The target is a TusA family sulfurtransferase from Betaproteobacteria, or possibly one domain of that protein. The site lies where a strand near its N terminus runs beside a helix, offering exposed backbone for hydrogen bonds and a mixture of hydrophobic and polar side chains. The binder is a nanobody, numbered sequentially along its chain rather than by an antibody scheme. Every structure and binding outcome here is computed, not measured.

Target sequence: MIEANLVVDASNKTCPLPVLYAKKALQTLSVNDTLLIICTDLKAEDDLKNFCKKKGHLYVSGELKDDKLFIILKKC

Starting nanobody: QVQLVEYGGGSVQAGGYLRLSCVASGSLSSLNNMGWYRQAPGKERELVASIYKNIMANYADSVKGRFTISRDNAKNTVYLQMNSLKPEDTAVYYCAARDTDYGGTPYWGQGTQVTVSS

Computed backbone of the complex, before any changes:
């Protein structure tokens, strides 16, 4: 079961859009809220890890399922 | 391009019930993510509940078991059933919707006041 406070669909979006989507979504969240972002661009995993490191958020997990990458981030 | 209008706010005593609705209109592409936020005086706006594609609902810890989010895609409407209301639930409630083509930026409604008195 995938649990998140907010889901954002970035399917069929390529760099830099998955990071921009995540950034904007996290701005609407409180500290400790989680975001599920759905991606098809596999580069998004590394991009989101770097974004979280730079901005102080947490990259919780990434899972590839049905050719989609399900990434959970946590706002810190 | 998208307009959201909230209905159903009002005043109620603690332990009471309210049902909010939010109707989306305008250029309605896929609104995969809809939800409810609230803002009490002197506090930041917080996520209350969200629903993705009518199949995945999530809630703030403070409302779990008391609030239920649902949507009717044919009417482009999202609902928030608010049971066992507490004075702490007093806030302006805002509907939000996201179109994936808009970079995760939500469209916001103007808000509806919910007041819960003891």
């Amino acid at each position: 079961m995938i649990e998140a406070n907010l889901v954002v669909d970035a399917s069929n979006k390529t760099c830099p859009l998955p990071v921009l989507y995540a950034k904007k979504a996290l701005q609407t969240l409180s500290v400790n809220d989680t975001l599920l972002i759905i991606c098809t661009d596999l580069k998004a995993e590394d991009d989101l890890k770097n974004f979280c490191k730079k901005k102080g958020h947490l990259y919780v997990s990434g899972e590839l399922k049905d050719d989609k990458l399900f990434i959970i981030l946590k706002k810190c | 391009q998208v307009q959201l209008v909230e209905y159903g706010g009002g005043s109620v005593q603690a332990g009471g019930y309210l049902r909010l609705s939010c109707v989306a209109s305008g250029s309605l592409s896929s609104l995969n993510n809809m939800g409810w936020y609230r803002q009490a005086p002197g506090k930041e706006r917080e996520l209350v509940a969200s629903i993705y594609k009518n199949i995945m609902a999530n809630y703030a810890d403070s409302v779990k078991g008391r609030f239920t989010i649902s949507r009717d895609n044919a009417k482009n409407t999202v609902y928030l059933q608010m049971n066992s209301l507490k004075p702490e639930d007093t806030a302006v409630y805002y509907c939000a919707a996201r179109d994936t083509d808009y970079g995760g930026t939500p469209y916001w409604g103007q808000g509806t006041q919910v007041t819960v008195s003891s």

In the starting model, the nanobody's N33 in CDR1, and S50 and N58 in CDR2, hydrogen-bond to the backbone of the target's V7, N5 and A4, respectively. Its Y52 lies across the target's strands, while framework residues Y37 and L47 meet the target's T28 and L29. CDR3 reaches toward the helix and the target's K13.

The first variant pairs R98F and P106W in CDR3, and predicted affinity increases greatly. R98 touched the target's L6 and hydrogen-bonded to T28, whereas F98 packs against V8, Y21 and K24, bridging strand and helix. P106 met only the target's T28, but W106 covers L6, K24, A25 and T28 and hydrogen-bonds to the backbone of K24. The binder's N32, Y102 and G103 also gain hydrogen bonds, to D9, Y21 and K24 respectively. The two rings probably bury hydrophobic surface, including the aliphatic stem of K24, though their contributions cannot be separated here. Both edits carry forward.

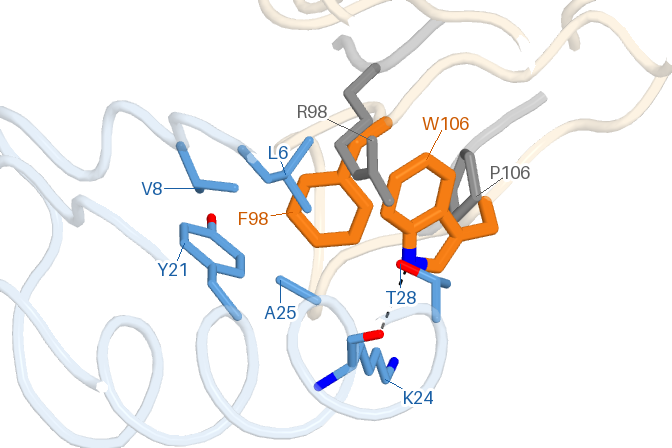
R98F and P106W beside the target's L6, V8, Y21, K24, A25 and T28, with old side chains in gray, new ones in orange and target residues in blue. Only one of the repeated predictions is pictured each time, with dashes for its possible hydrogen bonds; the discussion ignores those that don't recur across predictions.

F98L, made on this new background, is predicted to impair binding severely. Leucine still touches the target's V8 but no longer reaches Y21 or K24, and the binder's W106 loses its hydrogen bond to K24. Hydrophobicity alone seems insufficient, since spanning strand and helix may take the length and flat face of a ring. F98 stays.

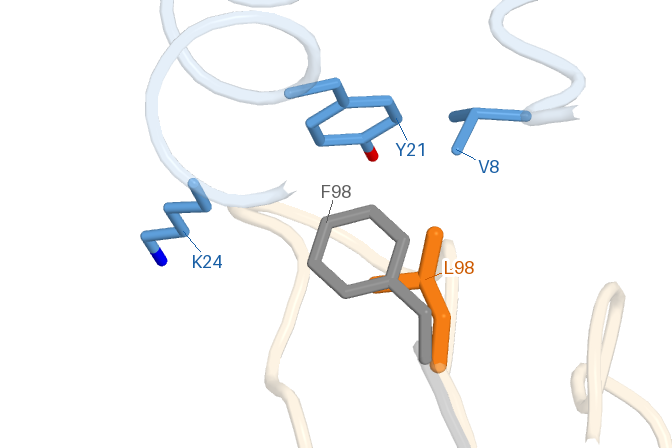
F98L with the target's V8, Y21 and K24.

With Y52I in CDR2, predicted affinity drops sharply. The tyrosine lay against the target's V7, D9 and I38 and hydrogen-bonded to D9, a good match for a patch that is partly greasy and partly charged. Isoleucine has neither the ring nor the hydroxyl, which may explain the result, but the variant has no reliable pose in which to check this. Tyrosine is retained.

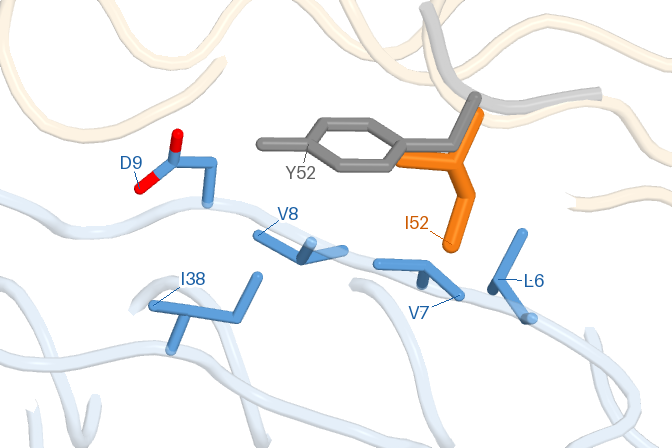
Y52I laid onto the earlier design's pose, near the target's V7, D9 and I38.

Combining N32R in CDR1 with W106L is predicted to impair binding greatly. R32 trades the asparagine's hydrogen bond to the backbone of the target's D9 for a salt bridge with that residue, while the binder's K53 loses its own salt bridge there. L106 only grazes the target's T28, giving up the tryptophan's broad contact. The binder's N33 and Y102 also lose hydrogen bonds. The new charge pair evidently does not cover these losses, and neither edit is kept.

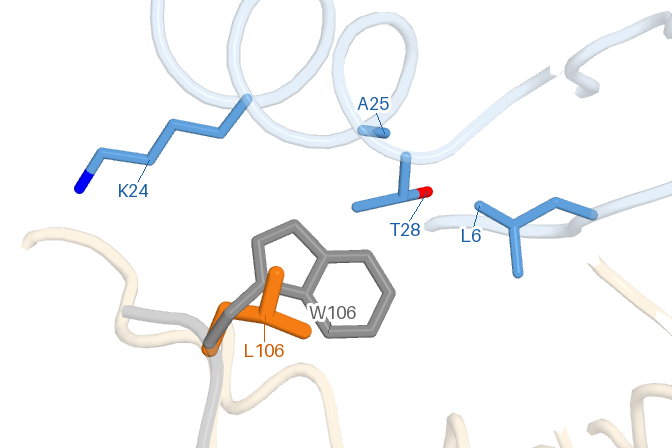
W106L with the target's L6, K24, A25 and T28.

Next come F98M and T100S, both in CDR3, and predicted affinity falls steeply. Methionine, like leucine, holds only the target's V8. S100 makes backbone hydrogen bonds to the target's K13 and Y21 but lacks the threonine's packing against Y21. The binder's Y102, G104 and W106 all lose hydrogen bonds to the helix. The resemblance to F98L points toward the missing ring, although serine may contribute, and the pair is dropped.

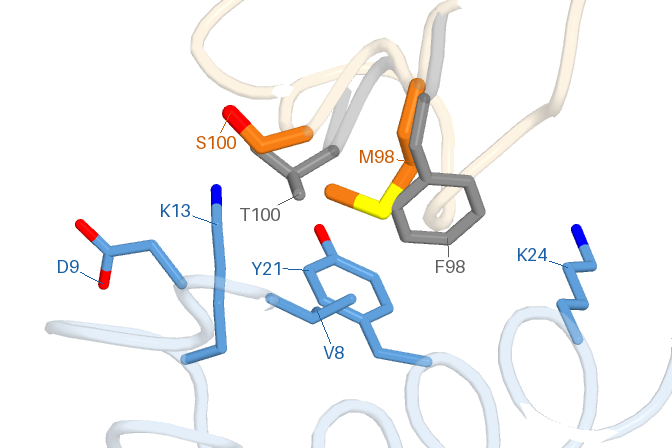
F98M and T100S among the target's V8, D9, K13, Y21 and K24.

The variant with Y52R and G104R shows a large decrease in predicted affinity. It removes the tyrosine from the target's V7, D9 and I38, and puts a long side chain on a CDR3 glycine whose backbone bonded to K24. Arginine could in principle pair with D9, and might be unwelcome near K24, but the complex cannot be placed with confidence, so neither idea can be checked. The best design so far stands.

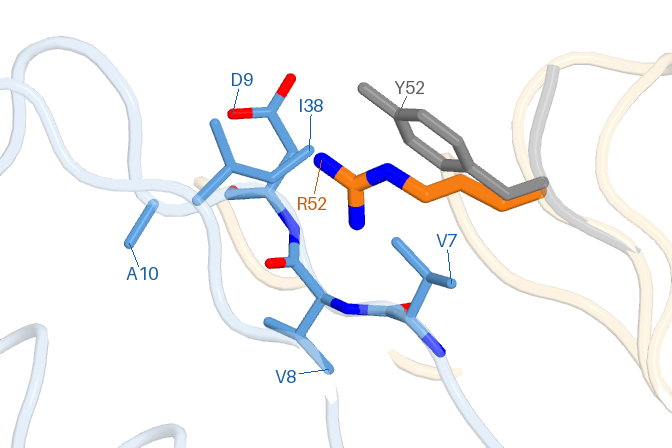
Y52R laid onto the earlier design's pose, near the target's V7, D9 and I38.

N58Y in CDR2 together with G104D is predicted to impair binding substantially. Y58 extends the asparagine's packing on the target's A4 and N5 to V7, but gives up the hydrogen bond to A4. D104 rests against the target's K24 without a salt bridge and without the glycine's backbone bond. The binder's F98 also loses K24, and its N32 and Y102 lose hydrogen bonds. Either edit could be unsettling the interface, and both are discarded.

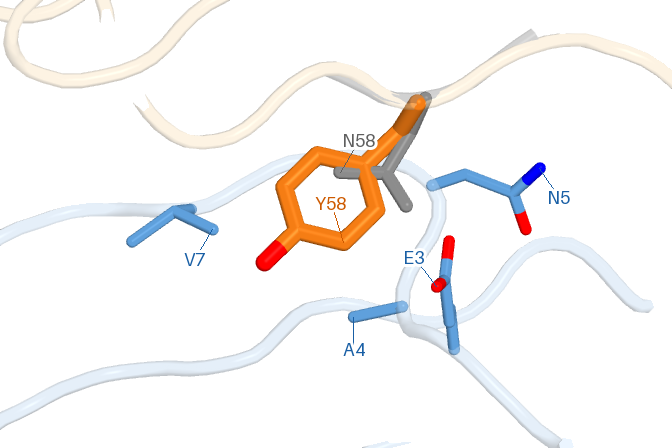
N58Y with the target's E3, A4, N5 and V7.

When F98K and W106H are made together, predicted affinity decreases dramatically. The old rings jointly covered the target's L6, V8, Y21, K24, A25 and T28, and without them no dependable pose emerges. A charged lysine and a smaller, more polar histidine are plausibly poor substitutes on this surface. The design keeps F98 and W106.

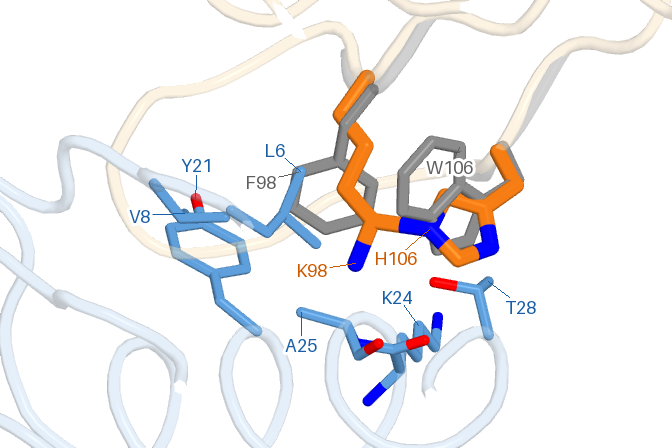
F98K and W106H laid onto the earlier design's pose, with the target's L6, V8, Y21, K24, A25 and T28.

T100N on its own is predicted to impair binding strongly. The threonine packed against the target's Y21 and bonded to it through the backbone, whereas the asparagine contacts D9 and hydrogen-bonds to its backbone. The binder's N32 and K53 lose their polar contacts with D9, and F98 loses K24. The asparagine appears to exchange a hold on the helix for a spot that other residues already served. T100 remains.

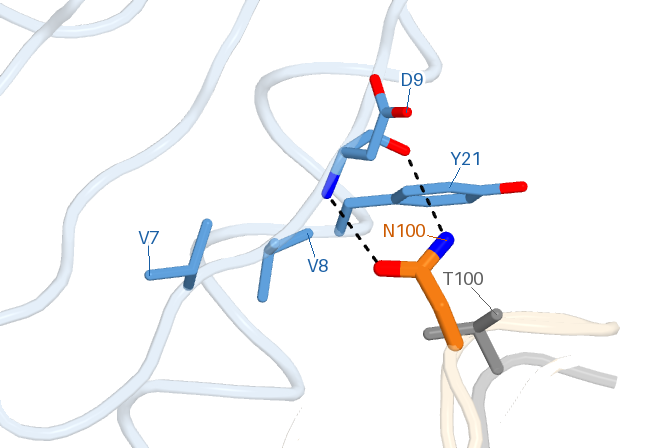
T100N near the target's V7, V8, D9 and Y21, with the old binder laid onto the new pose.

N33T in CDR1 is predicted to improve binding. Threonine makes the same hydrogen bond to the backbone of the target's V7 as asparagine did, while the binder's N32 and K53 lose their hydrogen bond and salt bridge to D9. These contacts do not explain the gain. A shorter, branched side chain might present its polar group more firmly, but that is conjecture. T33 joins F98 and W106 in the best design so far.

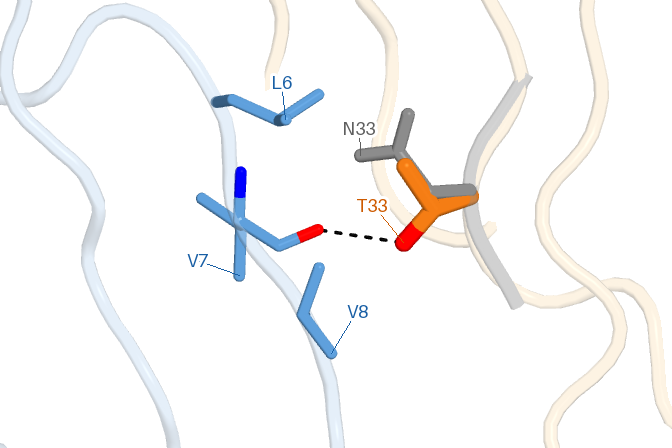
N33T beside the target's L6, V7 and V8.

On that background, Y102N with G104N in CDR3 gives a steep decrease in predicted affinity. N102 has no stable contact, where the tyrosine's backbone bonded to the target's Y21. N104 keeps the backbone bond to K24 and adds packing on Y21, and the binder's D101 gains a salt bridge with K13. However, its F98, G103 and W106 each lose an interaction with K24. The loop seems to sit less well on the helix, and neither edit is adopted.

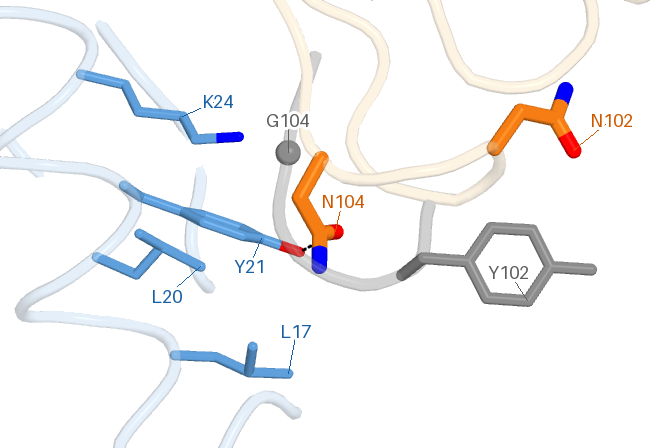
Y102N and G104N with the target's L17, L20, Y21 and K24.

F98R with G103L is predicted to impair binding. The arginine touches the target's V8 and Y21 and hydrogen-bonds to the backbone of D9, but misses K24. L103 preserves the glycine's backbone bond to K24, and the binder's Y102 picks up L17, while T100 loses its contacts with K13 and Y21. Arginine's long, flat-ended side chain may partly stand in for the ring, though the edits cannot be judged separately. Both are set aside.

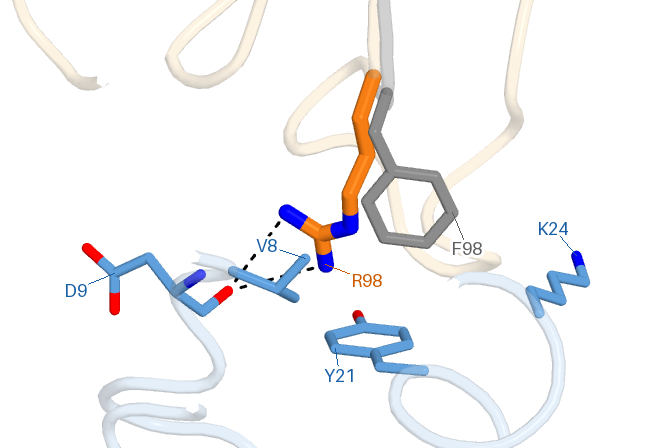
F98R with the target's V8, D9, Y21 and K24.

Predicted affinity decreases greatly with M56F in CDR2. The methionine only brushed the target's V7, and the phenylalanine packs against I2 and L36 instead. Across the interface, the binder's F98 and W106 lose their packing on K24, and Y102 loses its bond to Y21. The new hydrophobic contact may shift the nanobody at the expense of its grip on the helix. M56 is kept.

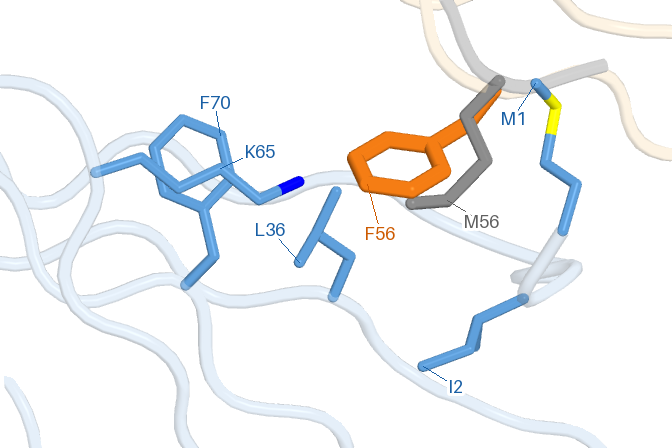
M56F near the target's I2 and L36, with the old binder laid onto the new pose.

S50D, also in CDR2, is predicted to impair binding severely. The serine hydrogen-bonded to the backbone of the target's N5, and the aspartate variant yields no trustworthy pose. A likely reason is that a larger, charged group fits poorly against the strand and cannot ordinarily donate a hydrogen bond as a hydroxyl does. Serine stays.

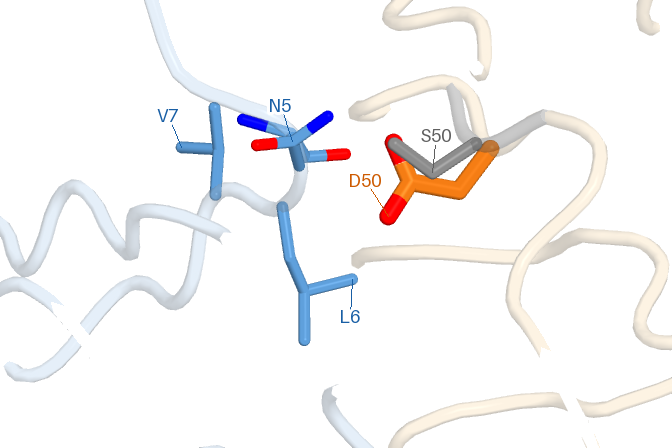
S50D laid onto the earlier design's pose, beside the target's N5, L6 and V7.

With W106L alone, predicted affinity decreases. Leucine again makes only glancing contact with the target's T28, abandoning L6, K24 and A25. The binder's framework W108 also loses T28, although T33 gains packing on V7. This isolates the tryptophan's value, which probably lies in its broad ring and hydrogen-bond donor. The loss is smaller than with N32R alongside, but the backgrounds differ too. W106 is retained.

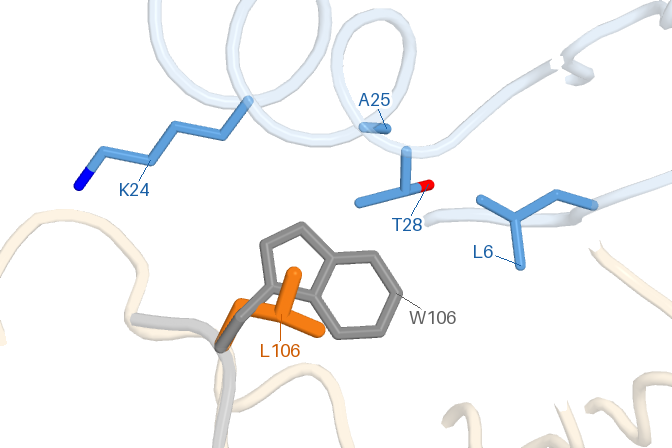
W106L with the target's L6, K24, A25 and T28.

F98Y combined with Y102V is predicted to impair binding greatly. Y98 still packs against the target's V8 and Y21 but not K24, and V102 makes no lasting contact. The added hydroxyl may fit poorly, or valine may alter the loop so that its backbone no longer bonds to Y21. This variant cannot distinguish the two, and neither edit is carried forward.

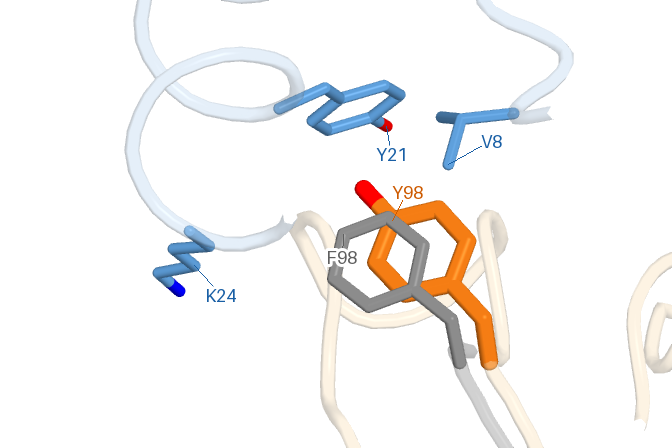
F98Y with the target's V8, Y21 and K24.

The best design overall carries N33T, R98F and P106W. Its modelled interface is confident, and its predicted affinity is far higher than that of the starting nanobody.

Final nanobody: QVQLVEYGGGSVQAGGYLRLSCVASGSLSSLNTMGWYRQAPGKERELVASIYKNIMANYADSVKGRFTISRDNAKNTVYLQMNSLKPEDTAVYYCAAFDTDYGGTWYWGQGTQVTVSS

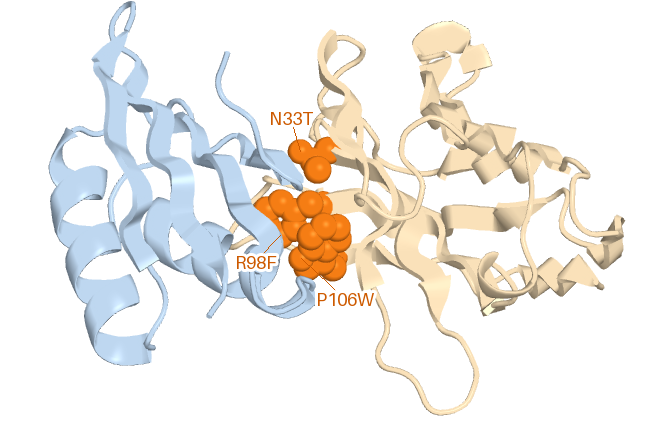
The final complex, with the target in pale blue, the binder in pale orange and side chains that differ from the start as orange spheres.

For this target, the predictions favor large aromatic side chains between strand and helix: phenylalanine at binder position 98, against the target's V8, Y21 and K24, and tryptophan at 106, over L6, K24, A25 and T28. Along the target's strand they favor small, neutral hydroxyl residues, T33 and S50, bonding to its backbone, with the binder's Y52 covering V7 and I38 and bonding to D9. They favor keeping T100 against the target's Y21, and the binder's Y102, G103 and G104 bonded to the helix through their backbone, though those three were changed only in pairs with other edits. Framework residues Y37, L47 and W108 complete the modelled interface but were never varied.

The predictions argue against leucine at binder positions 98 or 106, isoleucine at 52, aspartate at 50, asparagine at 100 and phenylalanine at 56. Variants that gained a salt bridge or a peripheral hydrophobic contact while loosening their hold on the target's Y21 and K24 are all predicted to bind less well, so that hold appears to be the one to protect.